# A helical minibinder against NuoE

The site on bacterial NADH-quinone oxidoreductase subunit NuoE posed a mixed chemical problem. Aromatic and aliphatic side chains offered nonpolar surface to cover, while nearby loops and strands presented backbone groups, glutamines and acids that needed polar partners. All structures and binding outcomes here were computed by a structure prediction model, and none was measured experimentally.

Target sequence: MAVQFSDATYQRFEETLSHYPTKQAALLPTFWLAQQEFGYLSLEVMEYIAQLLELSPAYVASVASFYTMLYRKPMGRFHLQVCTNLSCRLRGSDRIVDCVQDKLGIGLGQTTADQVFSLSEVECLGSCGTAPVVQVNDDYHENLTPDRVGHLLDGLAEKA

Starting binder, 64 residues: SLYEDVIYFLKPSDMPPRKLRRMAFQFLNYLRRSGYDSEEGRELIEELEEIIDELKERIRKERQ

Computed backbone of the complex, before any changes:
Amino acid sequence: MAVQFSDATYQRFEETLSHYPTKQAALLPTFWLAQQEFGYLSLEVMEYIAQLLELSPAYVASVASFYTMLYRKPMGRFHLQVCTNLSCRLRGSDRIVDCVQDKLGIGLGQTTADQVFSLSEVECLGSCGTAPVVQVNDDYHENLTPDRVGHLLDGLAEKA
Amino acid sequence: SLYEDVIYFLKPSDMPPRKLRRMAFQFLNYLRRSGYDSEEGRELIEELEEIIDELKERIRKERQ
Repeated sequence: MAVQFSDATYQRFEETLSHYPTKQAALLPTFWLAQQEFGYLSLEVMEYIAQLLELSPAYVASVASFYTMLYRKPMGRFHLQVCTNLSCRLRGSDRIVDCVQDKLGIGLGQTTADQVFSLSEVECLGSCGTAPVVQVNDDYHENLTPDRVGHLLDGLAEKA
Repeated sequence: SLYEDVIYFLKPSDMPPRKLRRMAFQFLNYLRRSGYDSEEGRELIEELEEIIDELKERIRKERQ
């Protein structure tokens, strides 16, 4: 098997399992551990998780596909996720998407050539009341304007 | 099932509360759009709304 949790992550996985009544109920927390360790949920990672939790690979893949926070392909160092549902659009999220596309030279679903930025649109980030909002990896940046998102991108580029 | 698994996933999780809130909203929106209007579906929606309120409070406290 080409994919396994490290010993440290496997111990965290066993502790995580103890918090749930069944192996199936621990699926999402297990995905989270795997994404932190492997970067994204490849087919090999999902097959490993299916084996660990005694679930069918098809079920594991369907759950992974449903949640947009679970990556099924490699992402850039900074993954920008912009909420573009109707509520967010009414508060100007389309302008934010335009600004990011213009500044980075990429479209939705794309990654910059230097692998620093990925850009995605998502239906909901759970923070529509603070739109325009962009999630950068695990951090939320709220009440954005084109000027503020430009400064955010400059700051992130300096950290690369 | 996917429906029941989400409730279990959200309560005793070590995941960051903003990520849990995002997952809870995504599932809630799915239930509302699918027209899942059975009594079981209504109970799931109510429980999700309570969980989301709890997560919002956790997020608010972490900002302090």

A script chose the mutations and applied them to the template, the best design up to that point.

## Helix 2 and its neighbors

R18H+R21G+Q26M was disfavored by the calculation. In the starting binder, Arg18 lay against target Tyr140, Arg21 hydrogen-bonded to the backbone of target Gly126, and Gln26 bonded to the backbones of target Phe66 and Thr68. Glycine and methionine cannot supply those side-chain bonds, a plausible cost, but the variant could not be placed reliably and no single mutation could be blamed.

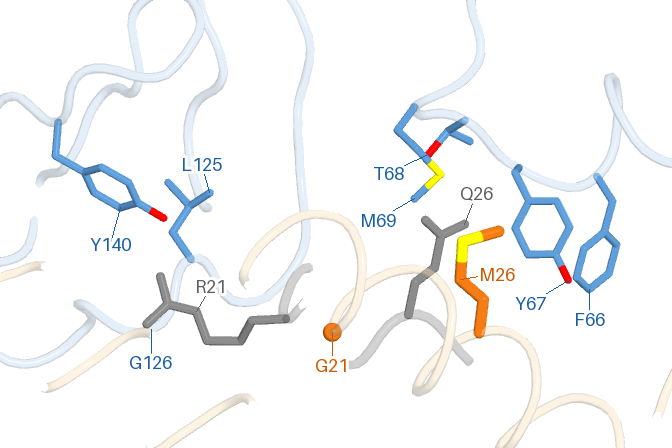
Q26M and R21G near target Phe66, Thr68 and Gly126, with old side chains gray, new ones orange and target residues blue. These views use one predicted model apiece and draw its polar contacts as dashes; some don't hold up in repeat predictions, and the text doesn't count them.

The calculation also disfavored F9Y+F27Y+R33H. Binder Phe9 had rested on target Gln24, Ala25, Leu27 and Leu28, binder Phe27 on target Phe66, and binder Arg33 had paired with target Glu123. Adding hydroxyls to packed rings while shortening a charged side chain may have hurt, although the complex was too uncertain to show how.

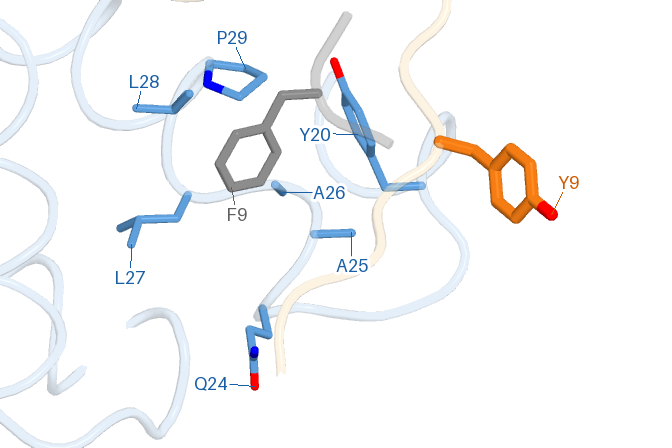
F9Y, overlaid on the earlier design's pose, near target Gln24, Ala25, Leu27 and Leu28.

A24G+F27L+K56E was favored and became the template. Binder Leu27 kept the contact that phenylalanine had made with target Phe66, so this spot did not require a ring. Binder position 24 made no consistent contact before or after, and the new Glu56 only grazed target Gly126. These small changes did not explain the gain.

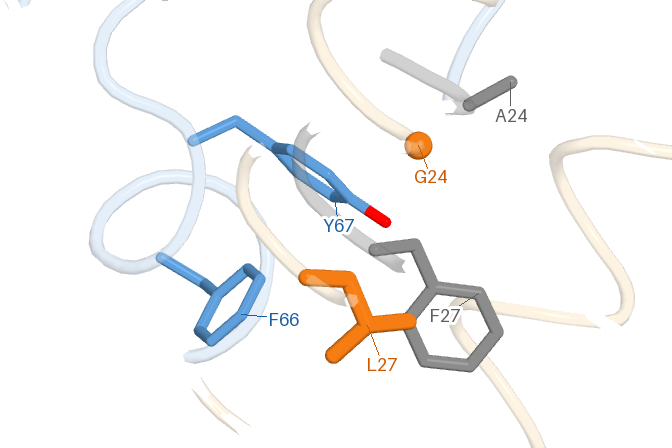
F27L and A24G, with target Phe66 and Tyr67.

## Helix 1 and the following loop

V6T+L10Y+R18E was strongly disfavored and yielded no dependable model of the complex. Binder Val6 had contacted target Tyr67, Leu10 had brushed target Leu28 and Tyr67, and Arg18 had lain on target Tyr140. A glutamate near target Asp138 and Glu142 may have been repelled, or the bulkier binder Tyr10 may have fitted poorly.

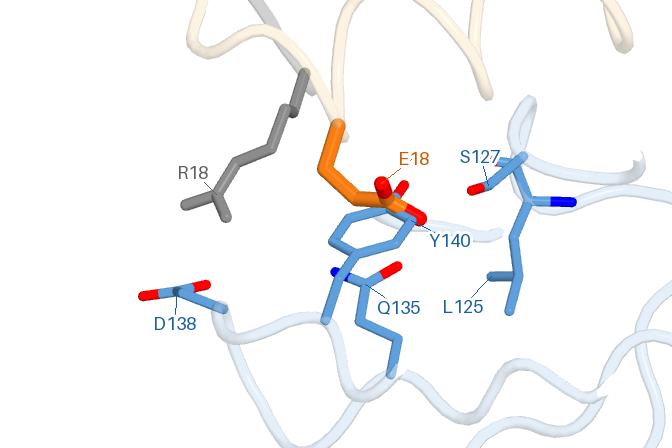
R18E, overlaid on the earlier design's pose, near target Asp138 and Tyr140.

V6T+M15Q was favored by the calculation and carried forward, suggesting that threonine had not caused the preceding setback by itself. Binder Val6 had packed against target Tyr67 and bonded to it through the backbone. Thr6, similar in shape but more polar, hydrogen-bonded to Tyr67 and met target Leu28. Binder Gln15 kept methionine's contact with target Trp32 but gave up Leu28 and Pro29.

Elsewhere in helix 1, binder Leu2 reached target Val63, Tyr8 reached target Tyr20, and Asp5 traded target Tyr59 for Ala25, while Phe9 left target Leu27. The benefit may have come from this reseating, and could not be assigned to either mutation.

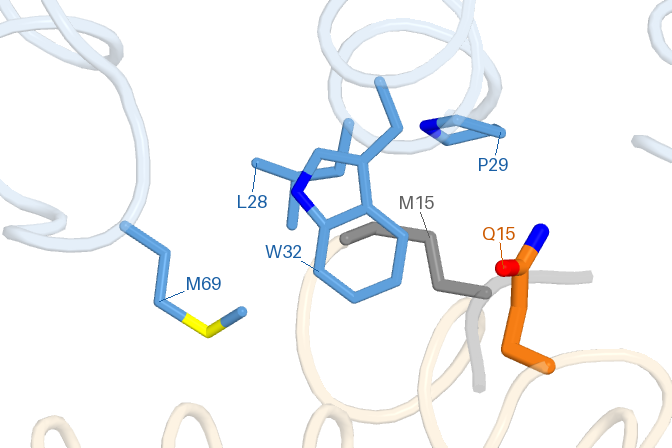
M15Q beside target Leu28, Pro29 and Trp32.

L2M, made alone, was favored and entered the template. Binder Leu2 had touched target Val63, Phe66 and Tyr67, whereas Met2 kept only Val63 and Phe66. An unbranched side chain may have settled more easily here, but no added contact accounted for the improvement.

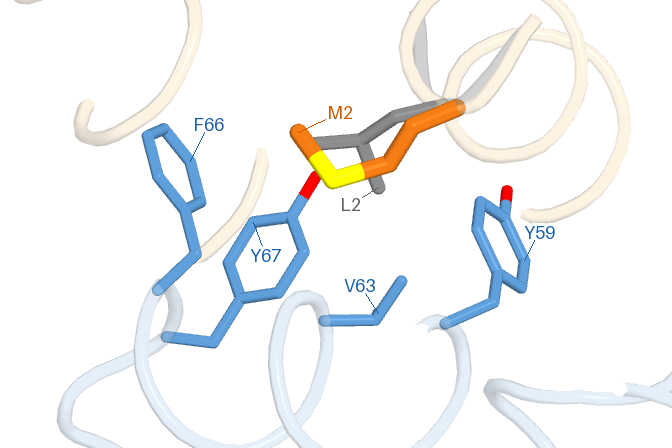
L2M among target Tyr59, Val63, Phe66 and Tyr67.

## The arginines and the Cys124–Ser127 loop

The calculation was indifferent to G41V+R63E, so the template stayed. Neither helix 3 position had a persistent target contact before or after, which probably explained why even a charge reversal passed. Binder Arg21 lost its contact with target Ser127 without evident cost.

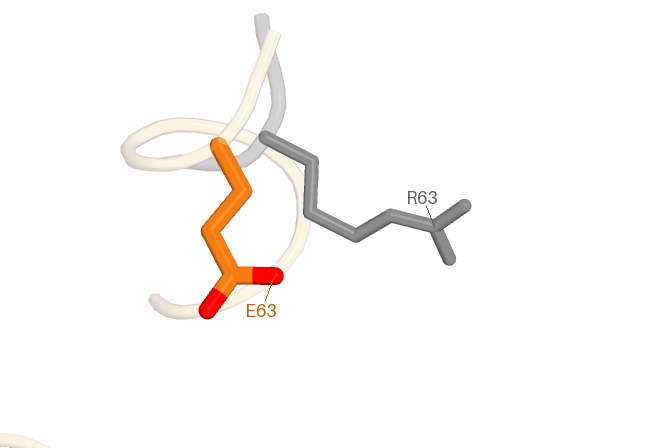
R63E, with no target residue near enough to be drawn.

R22N+L27V was disfavored. Binder Arg22 had hydrogen-bonded to target Thr68, Gln81 and Gln135 while lying along Met69 and Leu125. The shorter asparagine kept the glutamine bonds but lost the rest, and binder Arg18 lost a salt bridge to target Glu142. Binder Val27 touched target Tyr67 as well as Phe66, and binder Arg21 left target Ser127 while gaining a bond to the Leu125 backbone. Losing arginine's reach was a likely cost, though valine could have contributed.

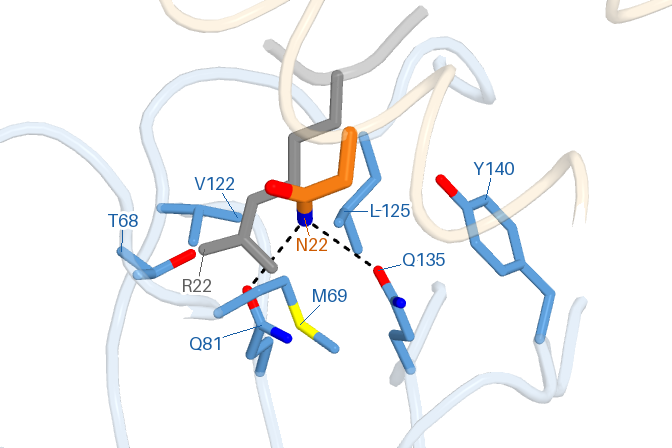
R22N among target Thr68, Met69, Gln81, Leu125 and Gln135.

F25L+Y30H was neither favored nor disfavored, and was not kept. Binder Phe25 had packed against target Gly126, while leucine only skimmed Cys124 and Gly126. Binder His30 replaced tyrosine against target Phe66, so both positions appeared to tolerate smaller side chains.

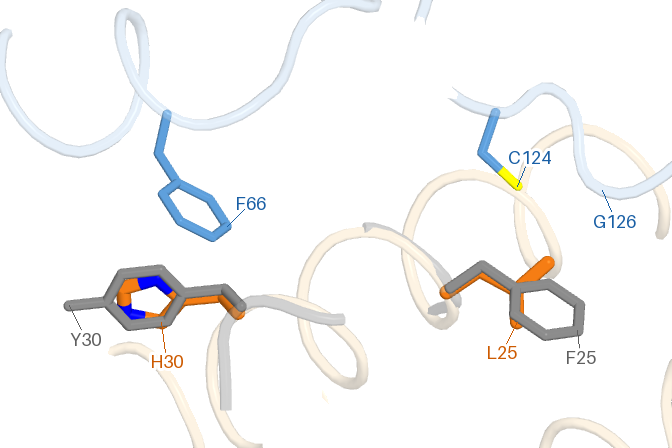
F25L and Y30H, with target Phe66, Cys124 and Gly126.

The calculation disfavored F9Y+R21S. Binder Tyr9 retained phenylalanine's packing on target Leu28, Pro29 and Trp32 and added a hydrogen bond to Trp32. Binder Arg21 had bonded to target Gly126 and Ser127, but serine no longer held that loop. Binder Gln15 also left target Trp32, and Lys19 lost its packing on target Asp138. The lost loop contact offered the simplest explanation, although F9Y had now appeared in two disfavored variants.

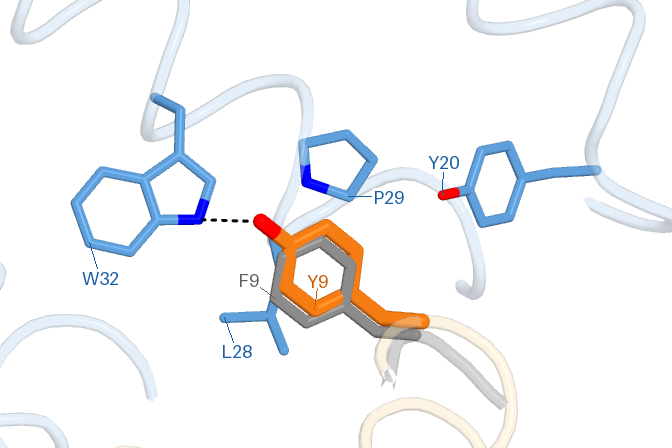
F9Y beside target Leu28, Pro29 and Trp32.

F25L alone left the calculation essentially unmoved and was set aside. Leucine covered target Gly126 as phenylalanine had, suggesting that a medium-sized nonpolar group sufficed. Binder Arg21 again lost its packing on target Ser127 without apparent penalty.

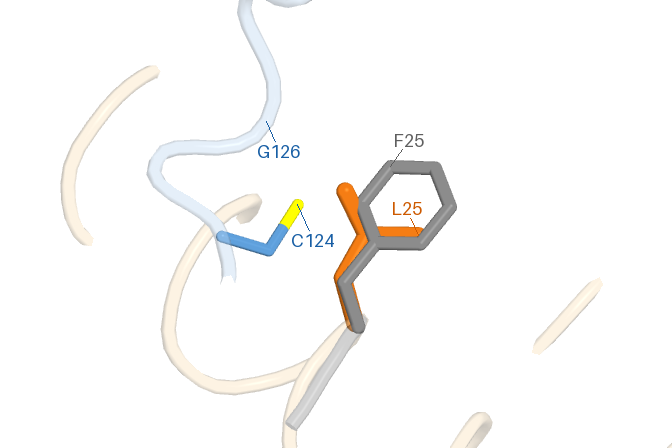
F25L next to target Cys124 and Gly126.

R22K+L27V was strongly disfavored by the calculation. Lysine preserved the charge, the packing on target Met69 and Leu125, and the bonds to Gln81 and Gln135. However, both binder position 22 and binder Gln26 lost their hydrogen bonds to target Thr68. Binder Val27 again touched target Phe66 and Tyr67, and binder Met23 gained target Met69.

Arginine's branched guanidinium can bridge more partners than lysine's amine, and probably supported this network. Since the asparagine variant also carried L27V, the difference between the two traced to position 22, though the contacts did not settle why lysine fared worse.

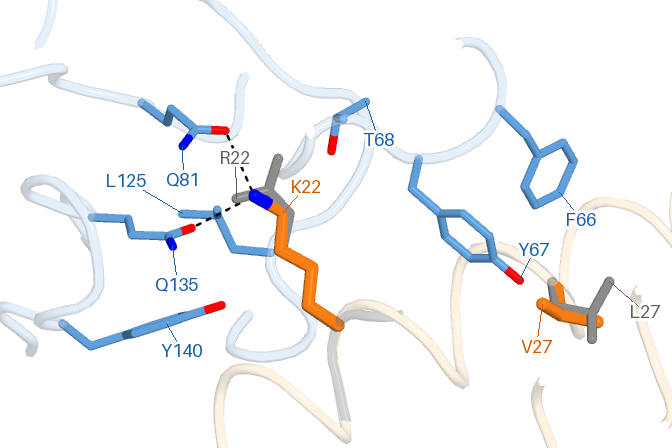
R22K and L27V, with target Phe66, Tyr67, Thr68, Gln81 and Gln135.

## Around target Phe66 and Trp32

L27M+E56F was disfavored. Binder Met27 still met target Phe66, and Phe56 grazed target Gly126 much as glutamate had. The losses lay elsewhere: binder Thr6 stopped packing against target Leu28 and Tyr67, and binder Gln15 left target Trp32. Either mutation might have shifted the binder slightly.

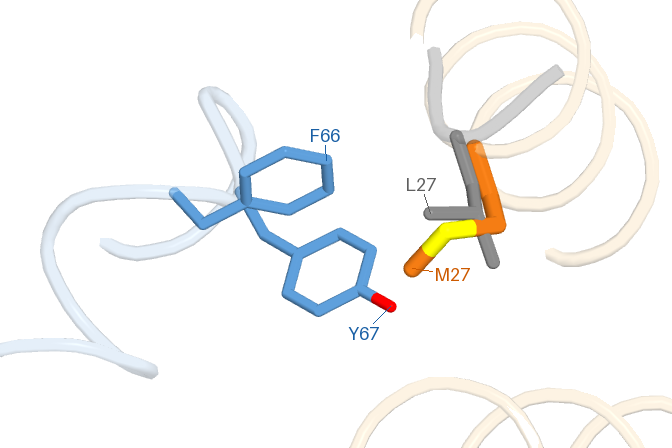
L27M beside target Phe66 and Tyr67.

The calculation favored P12H+P16S+Y30H, which became the template. Neither binder proline had held a steady contact in the preceding template. His12 lightly touched target Tyr20, Ser16 stayed clear, His30 kept tyrosine's place on target Phe66, and binder Met23 gained target Met69. Y30H had earlier been part of a neutral variant, so replacing the rigid prolines may have helped by letting the backbone adjust, but this was not tested separately.

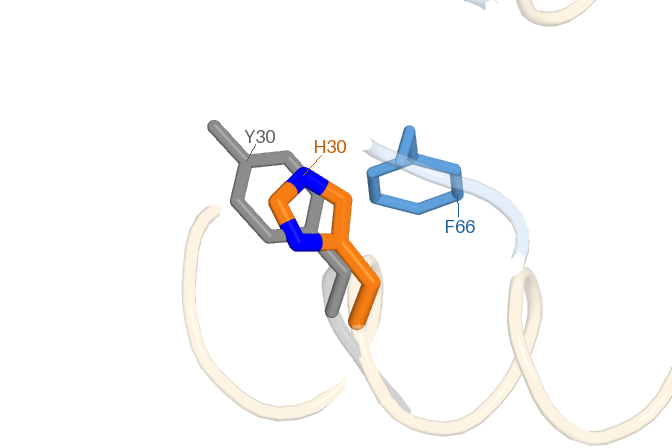
Y30H against target Phe66.

M2E came out level with the template and was not adopted. Binder Met2 had packed against target Val63 and Phe66, while glutamate lay against target Tyr59 instead. Methionine's earlier advantage over leucine therefore seemed not to rest on nonpolar packing alone.

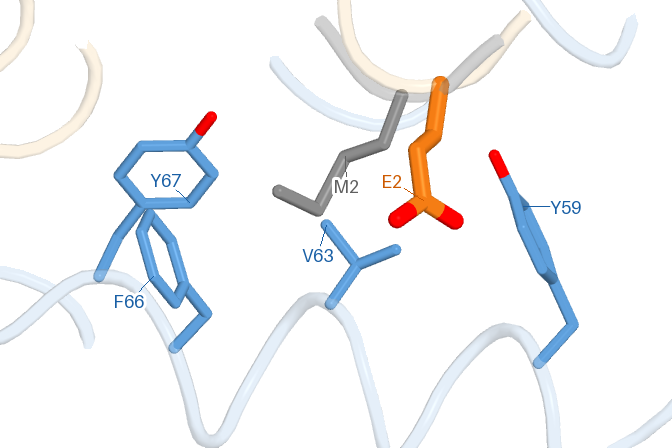
M2E among target Tyr59, Val63 and Phe66.

E4A+K19I made no appreciable difference to the calculation, leaving the template unchanged. Binder position 4 stayed off the target. Ile19 kept lysine's packing on target Trp32, Met69 and Asp138 but could not form its salt bridge to Asp138, and binder Met23 lost target Met69. The hydrocarbon portion of Lys19 apparently mattered more than its charge.

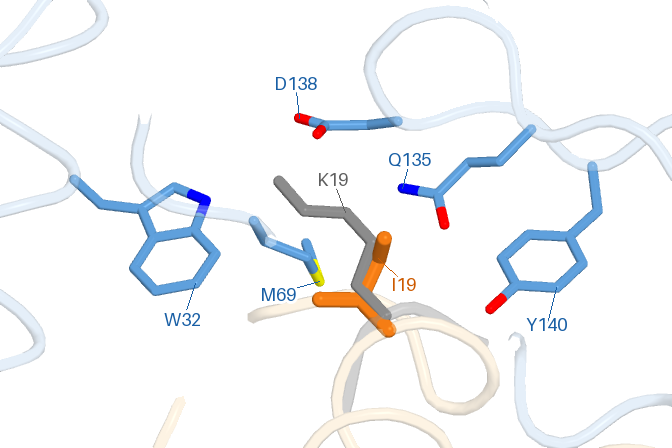
K19I among target Trp32, Met69 and Asp138.

## What NuoE wants from a binder

The best design carried L2M+V6T+P12H+M15Q+P16S+A24G+F27L+Y30H+K56E. The calculation strongly favored it over the start and modelled its interface with confidence.

Final binder: SMYEDTIYFLKHSDQSPRKLRRMGFQLLNHLRRSGYDSEEGRELIEELEEIIDELEERIRKERQ

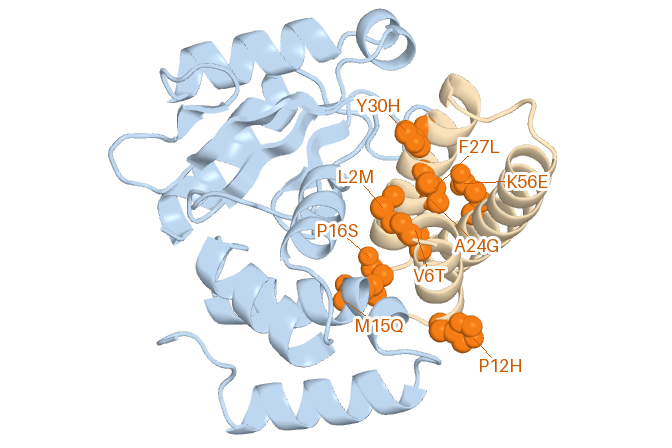
The final complex, with the target pale blue, the binder pale orange and the side chains changed from the start as orange spheres.

The predictions favored a polar core on helix 2. Binder Arg22 bridged target Thr68, Gln81 and Gln135, Gln26 bonded to target Phe66 and Thr68, and Arg21 held the target's Gly126 loop. Binder Arg18 and Arg33 paired with target Glu142 and Glu123. Evidence for each came from combined mutations and was strongest for Arg22.

Around that core, the predictions favored nonpolar cover: binder Phe9 and Met23 over target Leu28 and Trp32, and binder Leu27 on target Phe66, with Thr6 both packing and hydrogen-bonding at target Tyr67. Binder position 2 accepted methionine or glutamate, 19 lysine or isoleucine, 25 phenylalanine or leucine, and 30 tyrosine or histidine.

The changes to avoid, on this computed evidence, were replacing binder Arg22 even with lysine, truncating Arg21 and placing an acid at 18. With less certainty, the predictions also argued against removing the amide of Gln26, adding a hydroxyl at 9, or exchanging Leu27 for valine or methionine.